Minibinder variants against a DUF2283 domain-containing protein

The surface that this binder covers on its target, a DUF2283 domain-containing protein, is made of strands and their adjoining loops. It mixes hydrophobic side chains with charged ones and exposed backbone groups. The binder is an 86-residue minibinder that meets it with helix 2, strands 3 and 4, and a loop. All structures and outcomes here reflect how a prediction model sees the interface, and none is a laboratory measurement.

Target sequence: MVEKTLEKIYQSIPLIREFPFGHIWIDYDKGADVLYISFEKPQRATDSILTENNILIRKRDGKIIGLTIINVSKFENK

Starting binder sequence: SALERAKEELRGNPKAVVYSTAELSRAVAEGKVDALPDGTVLVIVAEIPGLPLEIFAVLRENGRWRLIGVVNDPADVERVAAPYLQ

Here is the predicted structure of the unmutated complex.
């Protein structure tokens, strides 16, 4: 378990390094199957969109400030 | 709760569905969201950890969702949804 978790973390590092964000907060509600990703706190969203792959994208002045990924265990990049 | 208040605001309207993010996730998994007909107003009560309440209203058009309003108070839900529930 711990070894497999570390392996997945290691696989993620190159991708995280390429993000244009200085801060990333991740909250996973496994029971509800919802993943929350925030790029700023506190947030002041001025707009939002629900995508066809069930992502609620939070925005401020056109800039993405957070994501809520609904039914995340079945996520498919469409 | 904000979820219960939002549901009360739209109670009895057959074109409206109100979900929390957790309820929405379950509804998606059960195929219920894909089954919603065009003209449905879906209201999403988003209680994101560490963030203020946001409530999103989206309209089903041609199998896609269009944002029609964002409010921070469940008492405002009916006001933003009403033009699309006639």
């Amino acid at each position: 378990m711990v070894e497999k978790t570390l392996e997945k973390i290691y696989q993620s590092i190159p991708l995280i390094r390429e993000f244009p964000f200085g801060h990333i907060w991740i909250d996973y509600d496994k029971g509800a199957d919802v993943l929350y990703i925030s790029f700023e706190k506190p947030q002041r969203a001025t707009d939002s969109i629900l995508t066809e792959n069930n992502i609620l994208i939070r925005k401020r002045d056109g800039k993405i400030i957070g994501l809520t990924i609904i039914n995340v265990s079945k996520f498919e990049n469409k | 709760s904000a979820l219960e208040r939002a549901k009360e605001e739209l109670r009895g309207n057959p074109k409206a569905v109100v979900y929390s993010t957790a309820e929405l996730s379950r509804a998606v998994a059960e195929g219920k969201v894909d089954a919603l007909p065009d003209g449905t107003v879906l209201v999403i009560v988003a209680e994101i950890p560490g963030l203020p309440l946001e409530i999103f209203a989206v309209l089903r058009e041609n199998g896609r969702w269009r944002l029609i309003g964002v409010v921070n108070d469940p008492a405002d839900v009916e006001r933003v949804a009403a033009p699309y529930l006639q």

Each design makes one substitution in the binder and is compared with the incumbent, the best design so far, from which it is built.

Design 1 puts tyrosine in place of Val17, a strand 1 residue with no steady contact with the target. It ranks lower than the starting design, which remains the incumbent. The variant cannot be placed confidently on the target. Contacts do not explain the loss, though a bulky ring might disturb the binder's own packing.

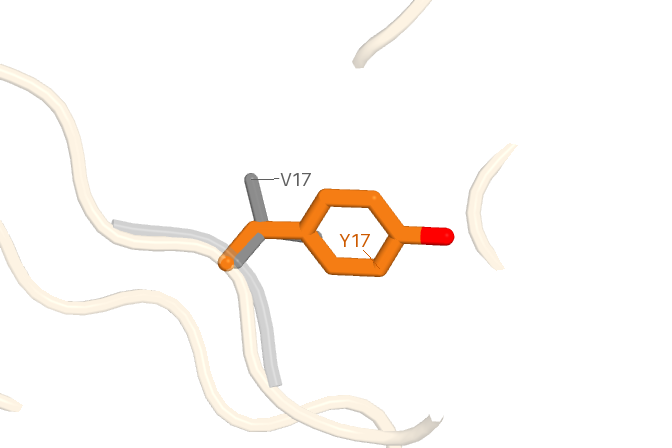
Tyrosine (orange) in place of Val17 (gray); target residues, blue in the close-ups, are too distant to appear here. Dashes in these pictures mark polar contacts in a single prediction; the text counts only contacts that most of the models share.

Design 2 has isoleucine in place of Glu54, which sits on strand 3 and lies against the target's Arg58, forming a salt bridge with it. The result is a predicted loss. No reliable arrangement of the complex emerges. Isoleucine cannot pair with a positive charge, so the likely cost is the missing polar interaction.

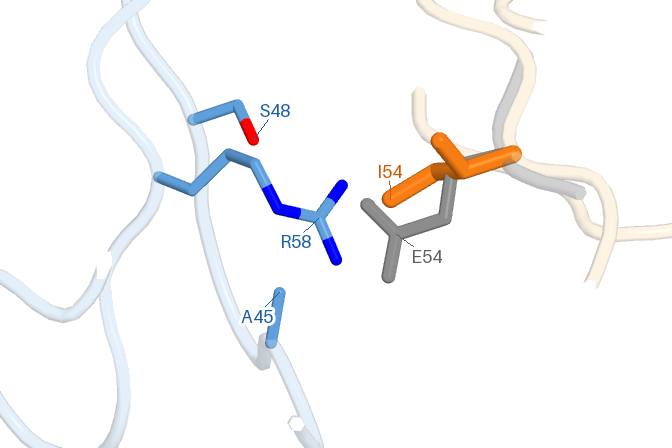
Isoleucine in place of Glu54, laid onto the earlier design's pose, with target Ala45, Ser48 and Arg58.

Design 3 carries aspartate in place of Leu24, a helix 2 residue that rests on the target's Ile70. Predicted binding is reduced, and the binder's position becomes uncertain. Burying a carboxylate against a hydrocarbon side chain strips it of water without supplying a partner, which probably accounts for the result.

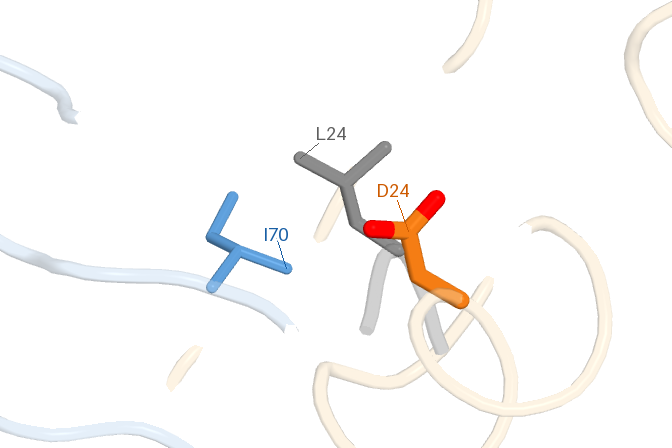
Aspartate in place of Leu24, beside target Ile70.

Design 4 tries serine in place of Glu54, the salt-bridge partner of the target's Arg58. It is inferior by the score, with no dependable model of the bound state. Serine is polar but short and neutral. Taken with the isoleucine result, this suggests that the position needs glutamate's reach, its charge or both.

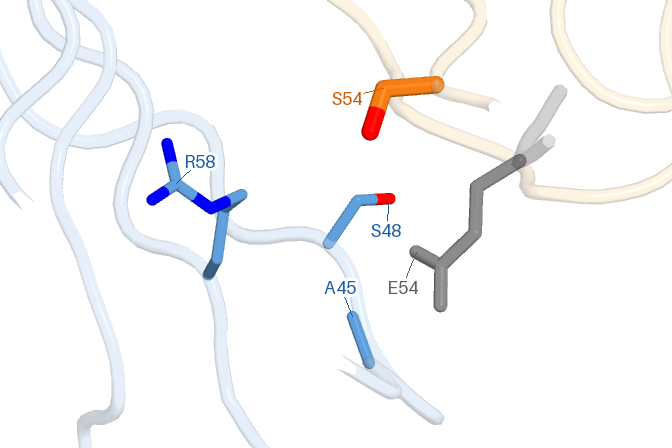
Serine in place of Glu54, with target Ala45, Ser48 and Arg58.

Design 5 puts aspartate in place of Leu51, a loop residue lying against the target's Lys41 and Gln43. It ranks higher and becomes the incumbent. Asp51 keeps both neighbours while adding a salt bridge to Lys41 and a hydrogen bond to the backbone of Gln43. The binder's Glu54 and Phe56 also come to touch the target's Ala45, and Glu54 hydrogen-bonds to its backbone. An acid probably suits this polar target loop better than leucine does, and may help seat the nearby binder strand.

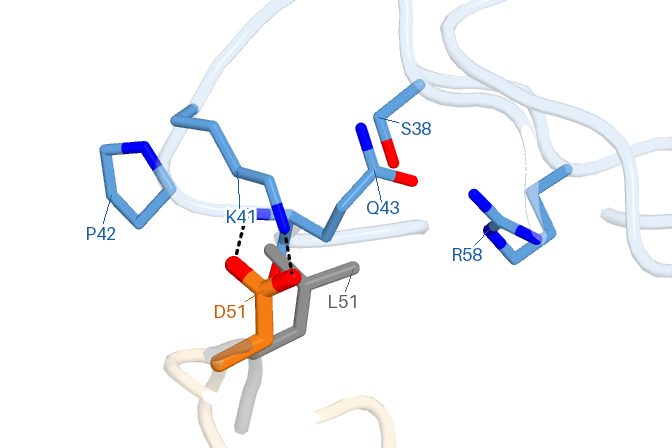
Aspartate in place of Leu51, with target Ser38, Lys41, Pro42, Gln43 and Arg58.

Design 6, which inherits Asp51, has threonine in place of Val28. This helix 2 valine nestles among the target's Asn54, Ile70 and Asn71. The variant is a poorer predicted binder. Of those neighbours, threonine retains only Asn71. The two side chains are nearly the same shape, so the likely problem is a hydroxyl where a methyl group made nonpolar contact.

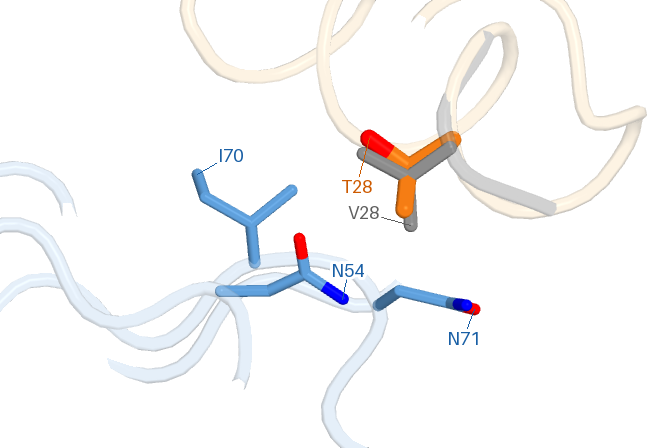
Threonine in place of Val28, near target Asn54, Ile70 and Asn71.

Design 7 introduces leucine in place of Pro52, a loop residue that touches the target's Arg44. It ranks below the incumbent. Leucine lies against the target's Pro42 instead. That exchange does not clearly explain the outcome, but proline restricts the backbone and may help hold the neighbouring Asp51 in position.

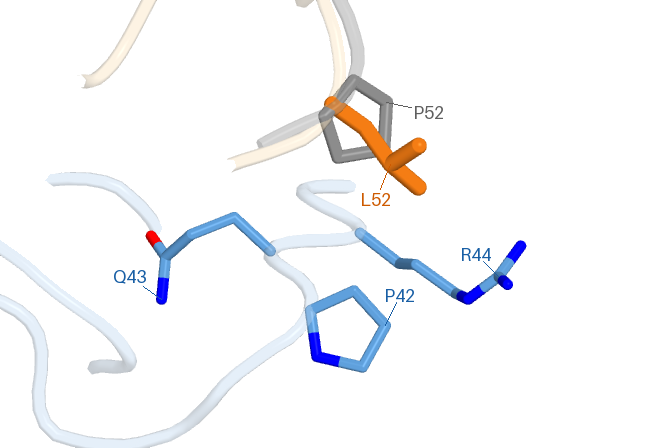
Leucine in place of Pro52, with target Pro42, Gln43 and Arg44.

Design 8 uses tryptophan in place of Phe56, whose ring extends from strand 3 to meet the target's Ala45, Ser48, Leu56 and Arg58. This is a predicted loss. Tryptophan keeps all of these but Ala45, and the binder's Glu54 also stops resting against that residue. The larger ring plausibly fits less well and shifts its surroundings.

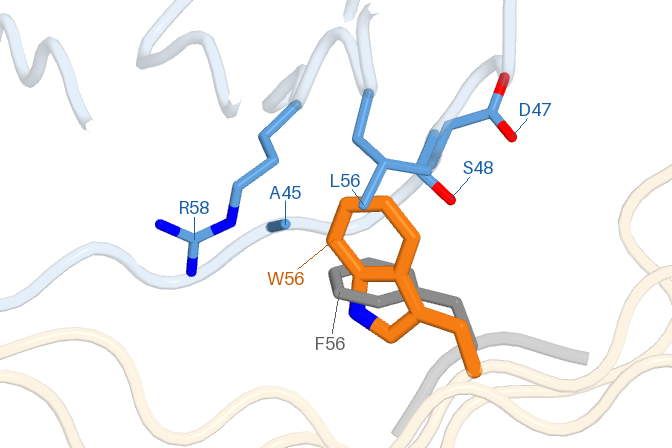
Tryptophan in place of Phe56, among target Ala45, Asp47, Ser48, Leu56 and Arg58.

Design 9 has tryptophan in place of Arg64 on strand 4. The arginine forms a salt bridge with the target's Glu52 in the starting design but only grazes it in the incumbent. By the score, the variant is inferior. Tryptophan does lie against Glu52, but an aromatic ring is presumably a poorer neighbour for an acid than a positive charge is.

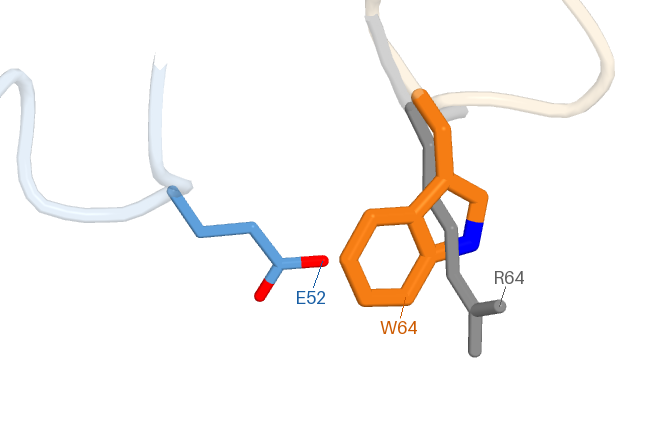
Tryptophan in place of Arg64, beside target Glu52.

Design 10 puts histidine in place of Ser25, which hydrogen-bonds from helix 2 to the target's backbone at Ala32, Asp33 and Asn71. Predicted binding is greatly reduced, and the model settles on no convincing complex. A small hydroxyl can approach backbone groups closely, whereas an imidazole ring probably has no room to do so here.

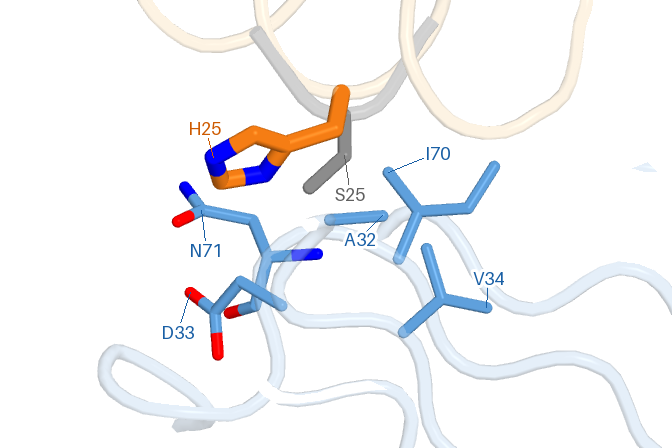
Histidine in place of Ser25, with target Ala32, Asp33, Val34, Ile70 and Asn71.

Design 11 carries phenylalanine in place of Ala22, a helix 2 residue in faint contact with the target's Ala32 and Val34. It ranks lower. The ring settles against the target's Gly31 and Ala32. These small residues offer little to enclose it, so the added bulk may crowd the helix for little return.

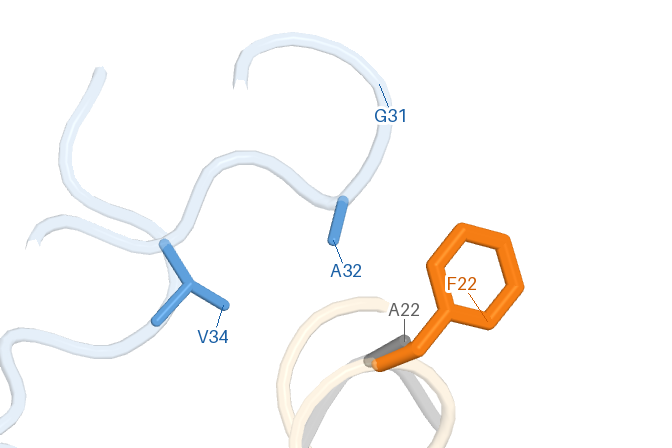
Phenylalanine in place of Ala22, near target Gly31, Ala32 and Val34.

Design 12 tries leucine in place of Glu54, which in the incumbent touches the target's Ala45 and hydrogen-bonds to its backbone. The predicted loss is large, and the binder has no well-defined placement. Leucine is similar in bulk, but its side chain cannot accept a hydrogen bond. Since isoleucine and serine also rank lower, the carboxylate on a long side chain seems to be what matters.

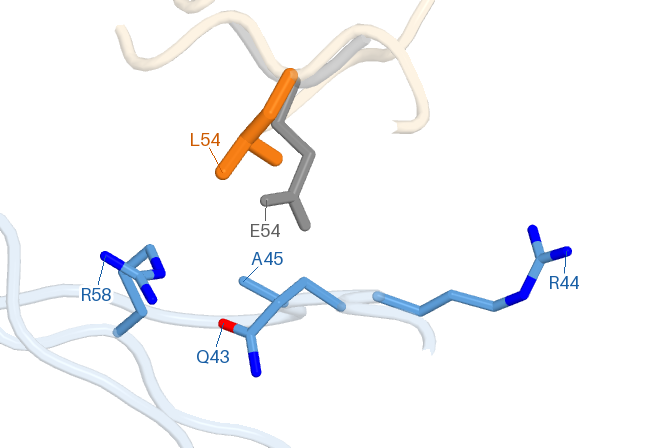
Leucine in place of Glu54, laid onto the earlier design's pose, with target Gln43, Arg44, Ala45 and Arg58.

Design 13 has methionine in place of Trp65, a strand 4 residue that leans on the target's Leu50. The result is a poorer predicted binder. Methionine still reaches Leu50, so the contacts alone do not explain the difference. A broad, rigid ring may cover the leucine better than a flexible chain.

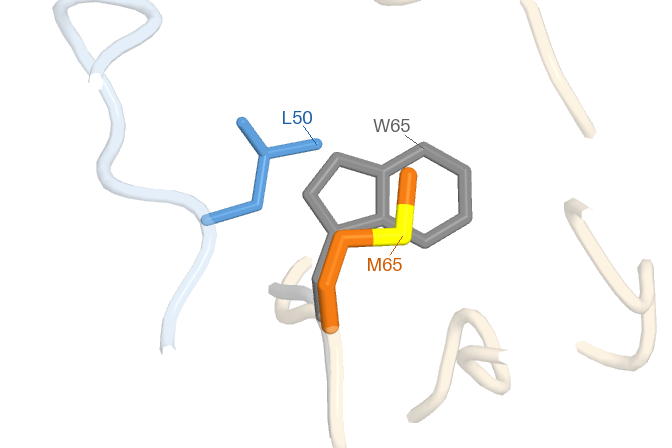
Methionine in place of Trp65, beside target Leu50.

Design 14 puts glutamate in place of Phe56, the ring bordered by the target's Ala45, Ser48, Leu56 and Arg58. Predicted binding is reduced. Glutamate keeps Ser48 and forms a salt bridge with Arg58, but gives up Ala45 and Leu56. Elsewhere, the binder's Ile48 and Asp51 gain contact with the target's Gln43 and Pro42, respectively. These additions apparently do not make up for a well-fitted hydrophobic ring.

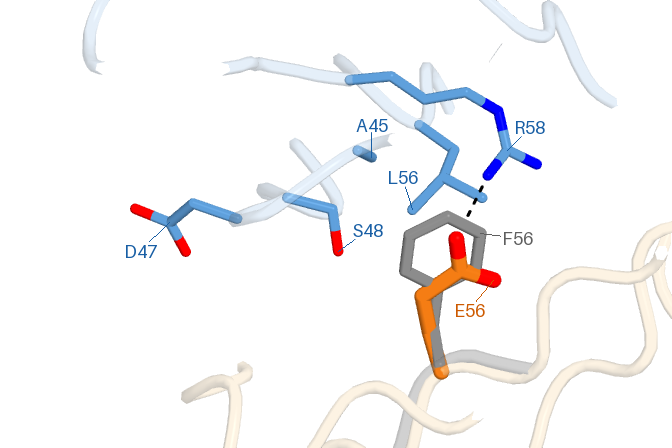
Glutamate in place of Phe56, among target Ala45, Asp47, Ser48, Leu56 and Arg58.

Design 15 uses isoleucine in place of the binder's Val70, which sits on strand 4 and just brushes the target's Ala45, Thr46 and Asp47. It is a predicted gain and becomes the incumbent. Isoleucine makes fuller contact with that whole stretch, although the binder's Glu54 no longer rests against Ala45. The extra carbon probably fills a small gap while preserving the branched shape that suits a strand.

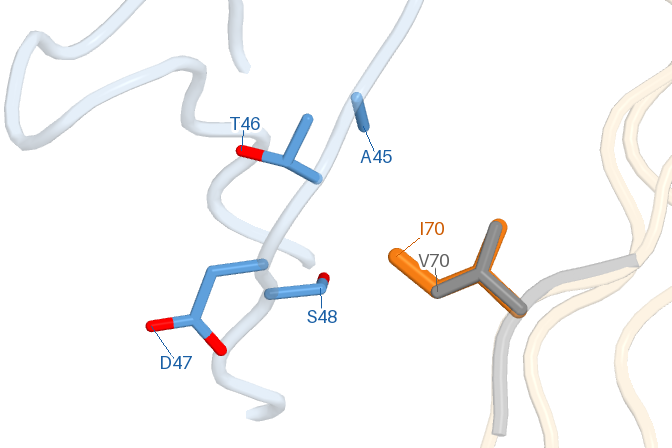
Isoleucine in place of binder Val70, with target Ala45, Thr46, Asp47 and Ser48.

Design 16 has serine in place of Ala46, a strand 2 residue with no consistent target contact. It is superior by the score and takes over as incumbent, retaining both earlier substitutions. Serine makes only glancing contact with the target's Tyr36. Its hydroxyl may suit the edge of the tyrosine, but so light a touch does not establish a reason.

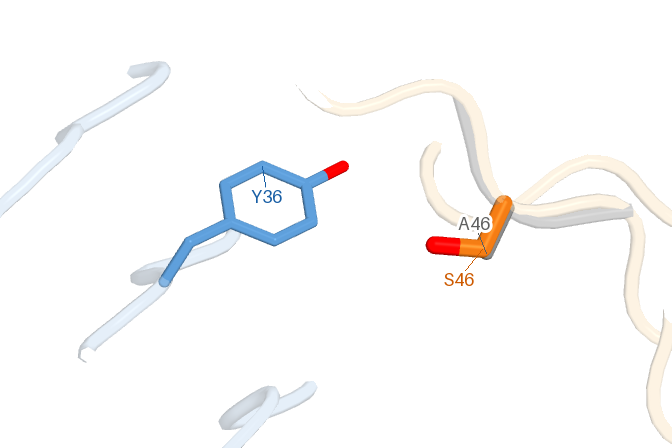
Serine in place of Ala46, near target Tyr36.

Design 17 puts asparagine in place of Leu67, which lies on strand 4 against the target's Asp47 and Ser48. Predicted binding is essentially unchanged, and the incumbent keeps its leucine. Asparagine exchanges the packing for a hydrogen bond to Asp47, and the two kinds of interaction appear to be worth about the same here.

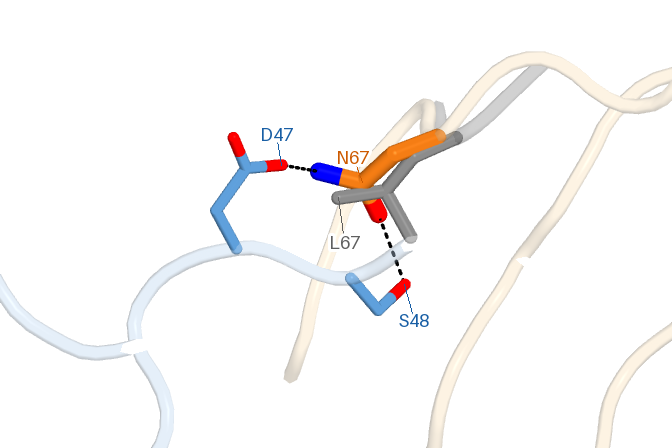
Asparagine in place of Leu67, with target Asp47 and Ser48.

Design 18 carries tryptophan in place of Ser25, the helix 2 residue hydrogen-bonded to the backbone of the target's Ala32, Asp33 and Asn71. It ranks far lower, and its position on the target is unresolved. As with histidine, the likely cause is a ring forced into a space suited to a small hydroxyl.

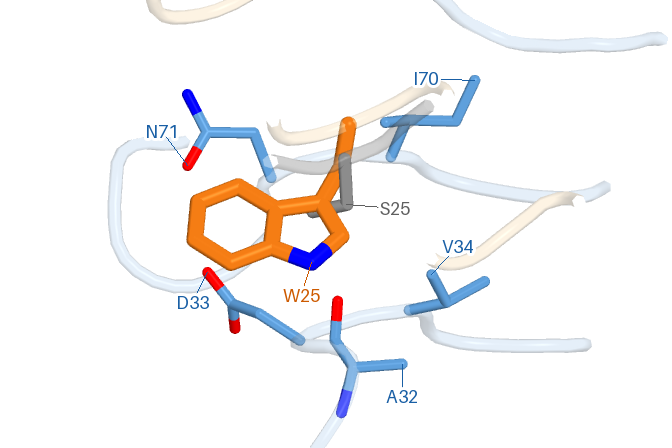
Tryptophan in place of Ser25, with target Ala32, Asp33, Val34, Ile70 and Asn71.

The best design overall is design 16, with serine in place of Ala46, aspartate in place of Leu51 and isoleucine in place of Val70. It ranks far higher than the starting design, and its interface is predicted with confidence.

Final binder sequence: SALERAKEELRGNPKAVVYSTAELSRAVAEGKVDALPDGTVLVIVSEIPGDPLEIFAVLRENGRWRLIGIVNDPADVERVAAPYLQ

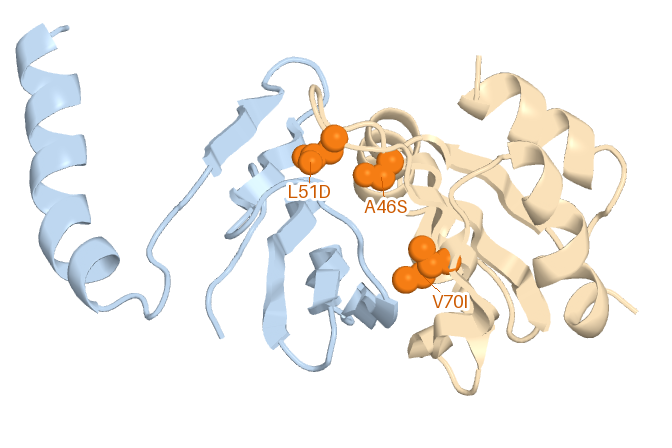
The final complex, with the target pale blue, the binder pale orange and the side chains that differ from the start as orange spheres.

On the binder's helix 2, the predictions favor a small hydrogen-bonding residue flanked by nonpolar ones. Ser25 meets the target's backbone, while Leu24 and Val28 cover the target's Ile70. The binder's Thr21 and loop residue Ile48 contact the target's Tyr36, though neither is varied here. Facing the target loop from Lys41 to Ala45, the favored binder residues are acids: Asp51 to pair with the lysine and bond to backbone, and Glu54 to reach the backbone of Ala45, with Pro52 kept between them.

Along the binder's strands, the predictions favor hydrophobic side chains of matched size: Phe56 against target Ala45, Ser48, Leu56 and Arg58, Trp65 on target Leu50, and Ile70 along target Ala45 to Asp47. They also prefer serine to alanine at binder position 46 and arginine to tryptophan at 64, while 67 accepts leucine or asparagine. The substitutions most worth avoiding, by predicted binding, are rings at 25 and removal of the glutamate at 54, especially for leucine. Also disfavored are polar replacements at 24 and 28, added bulk at 22 and 56, and trading the ring at 56 for a salt bridge.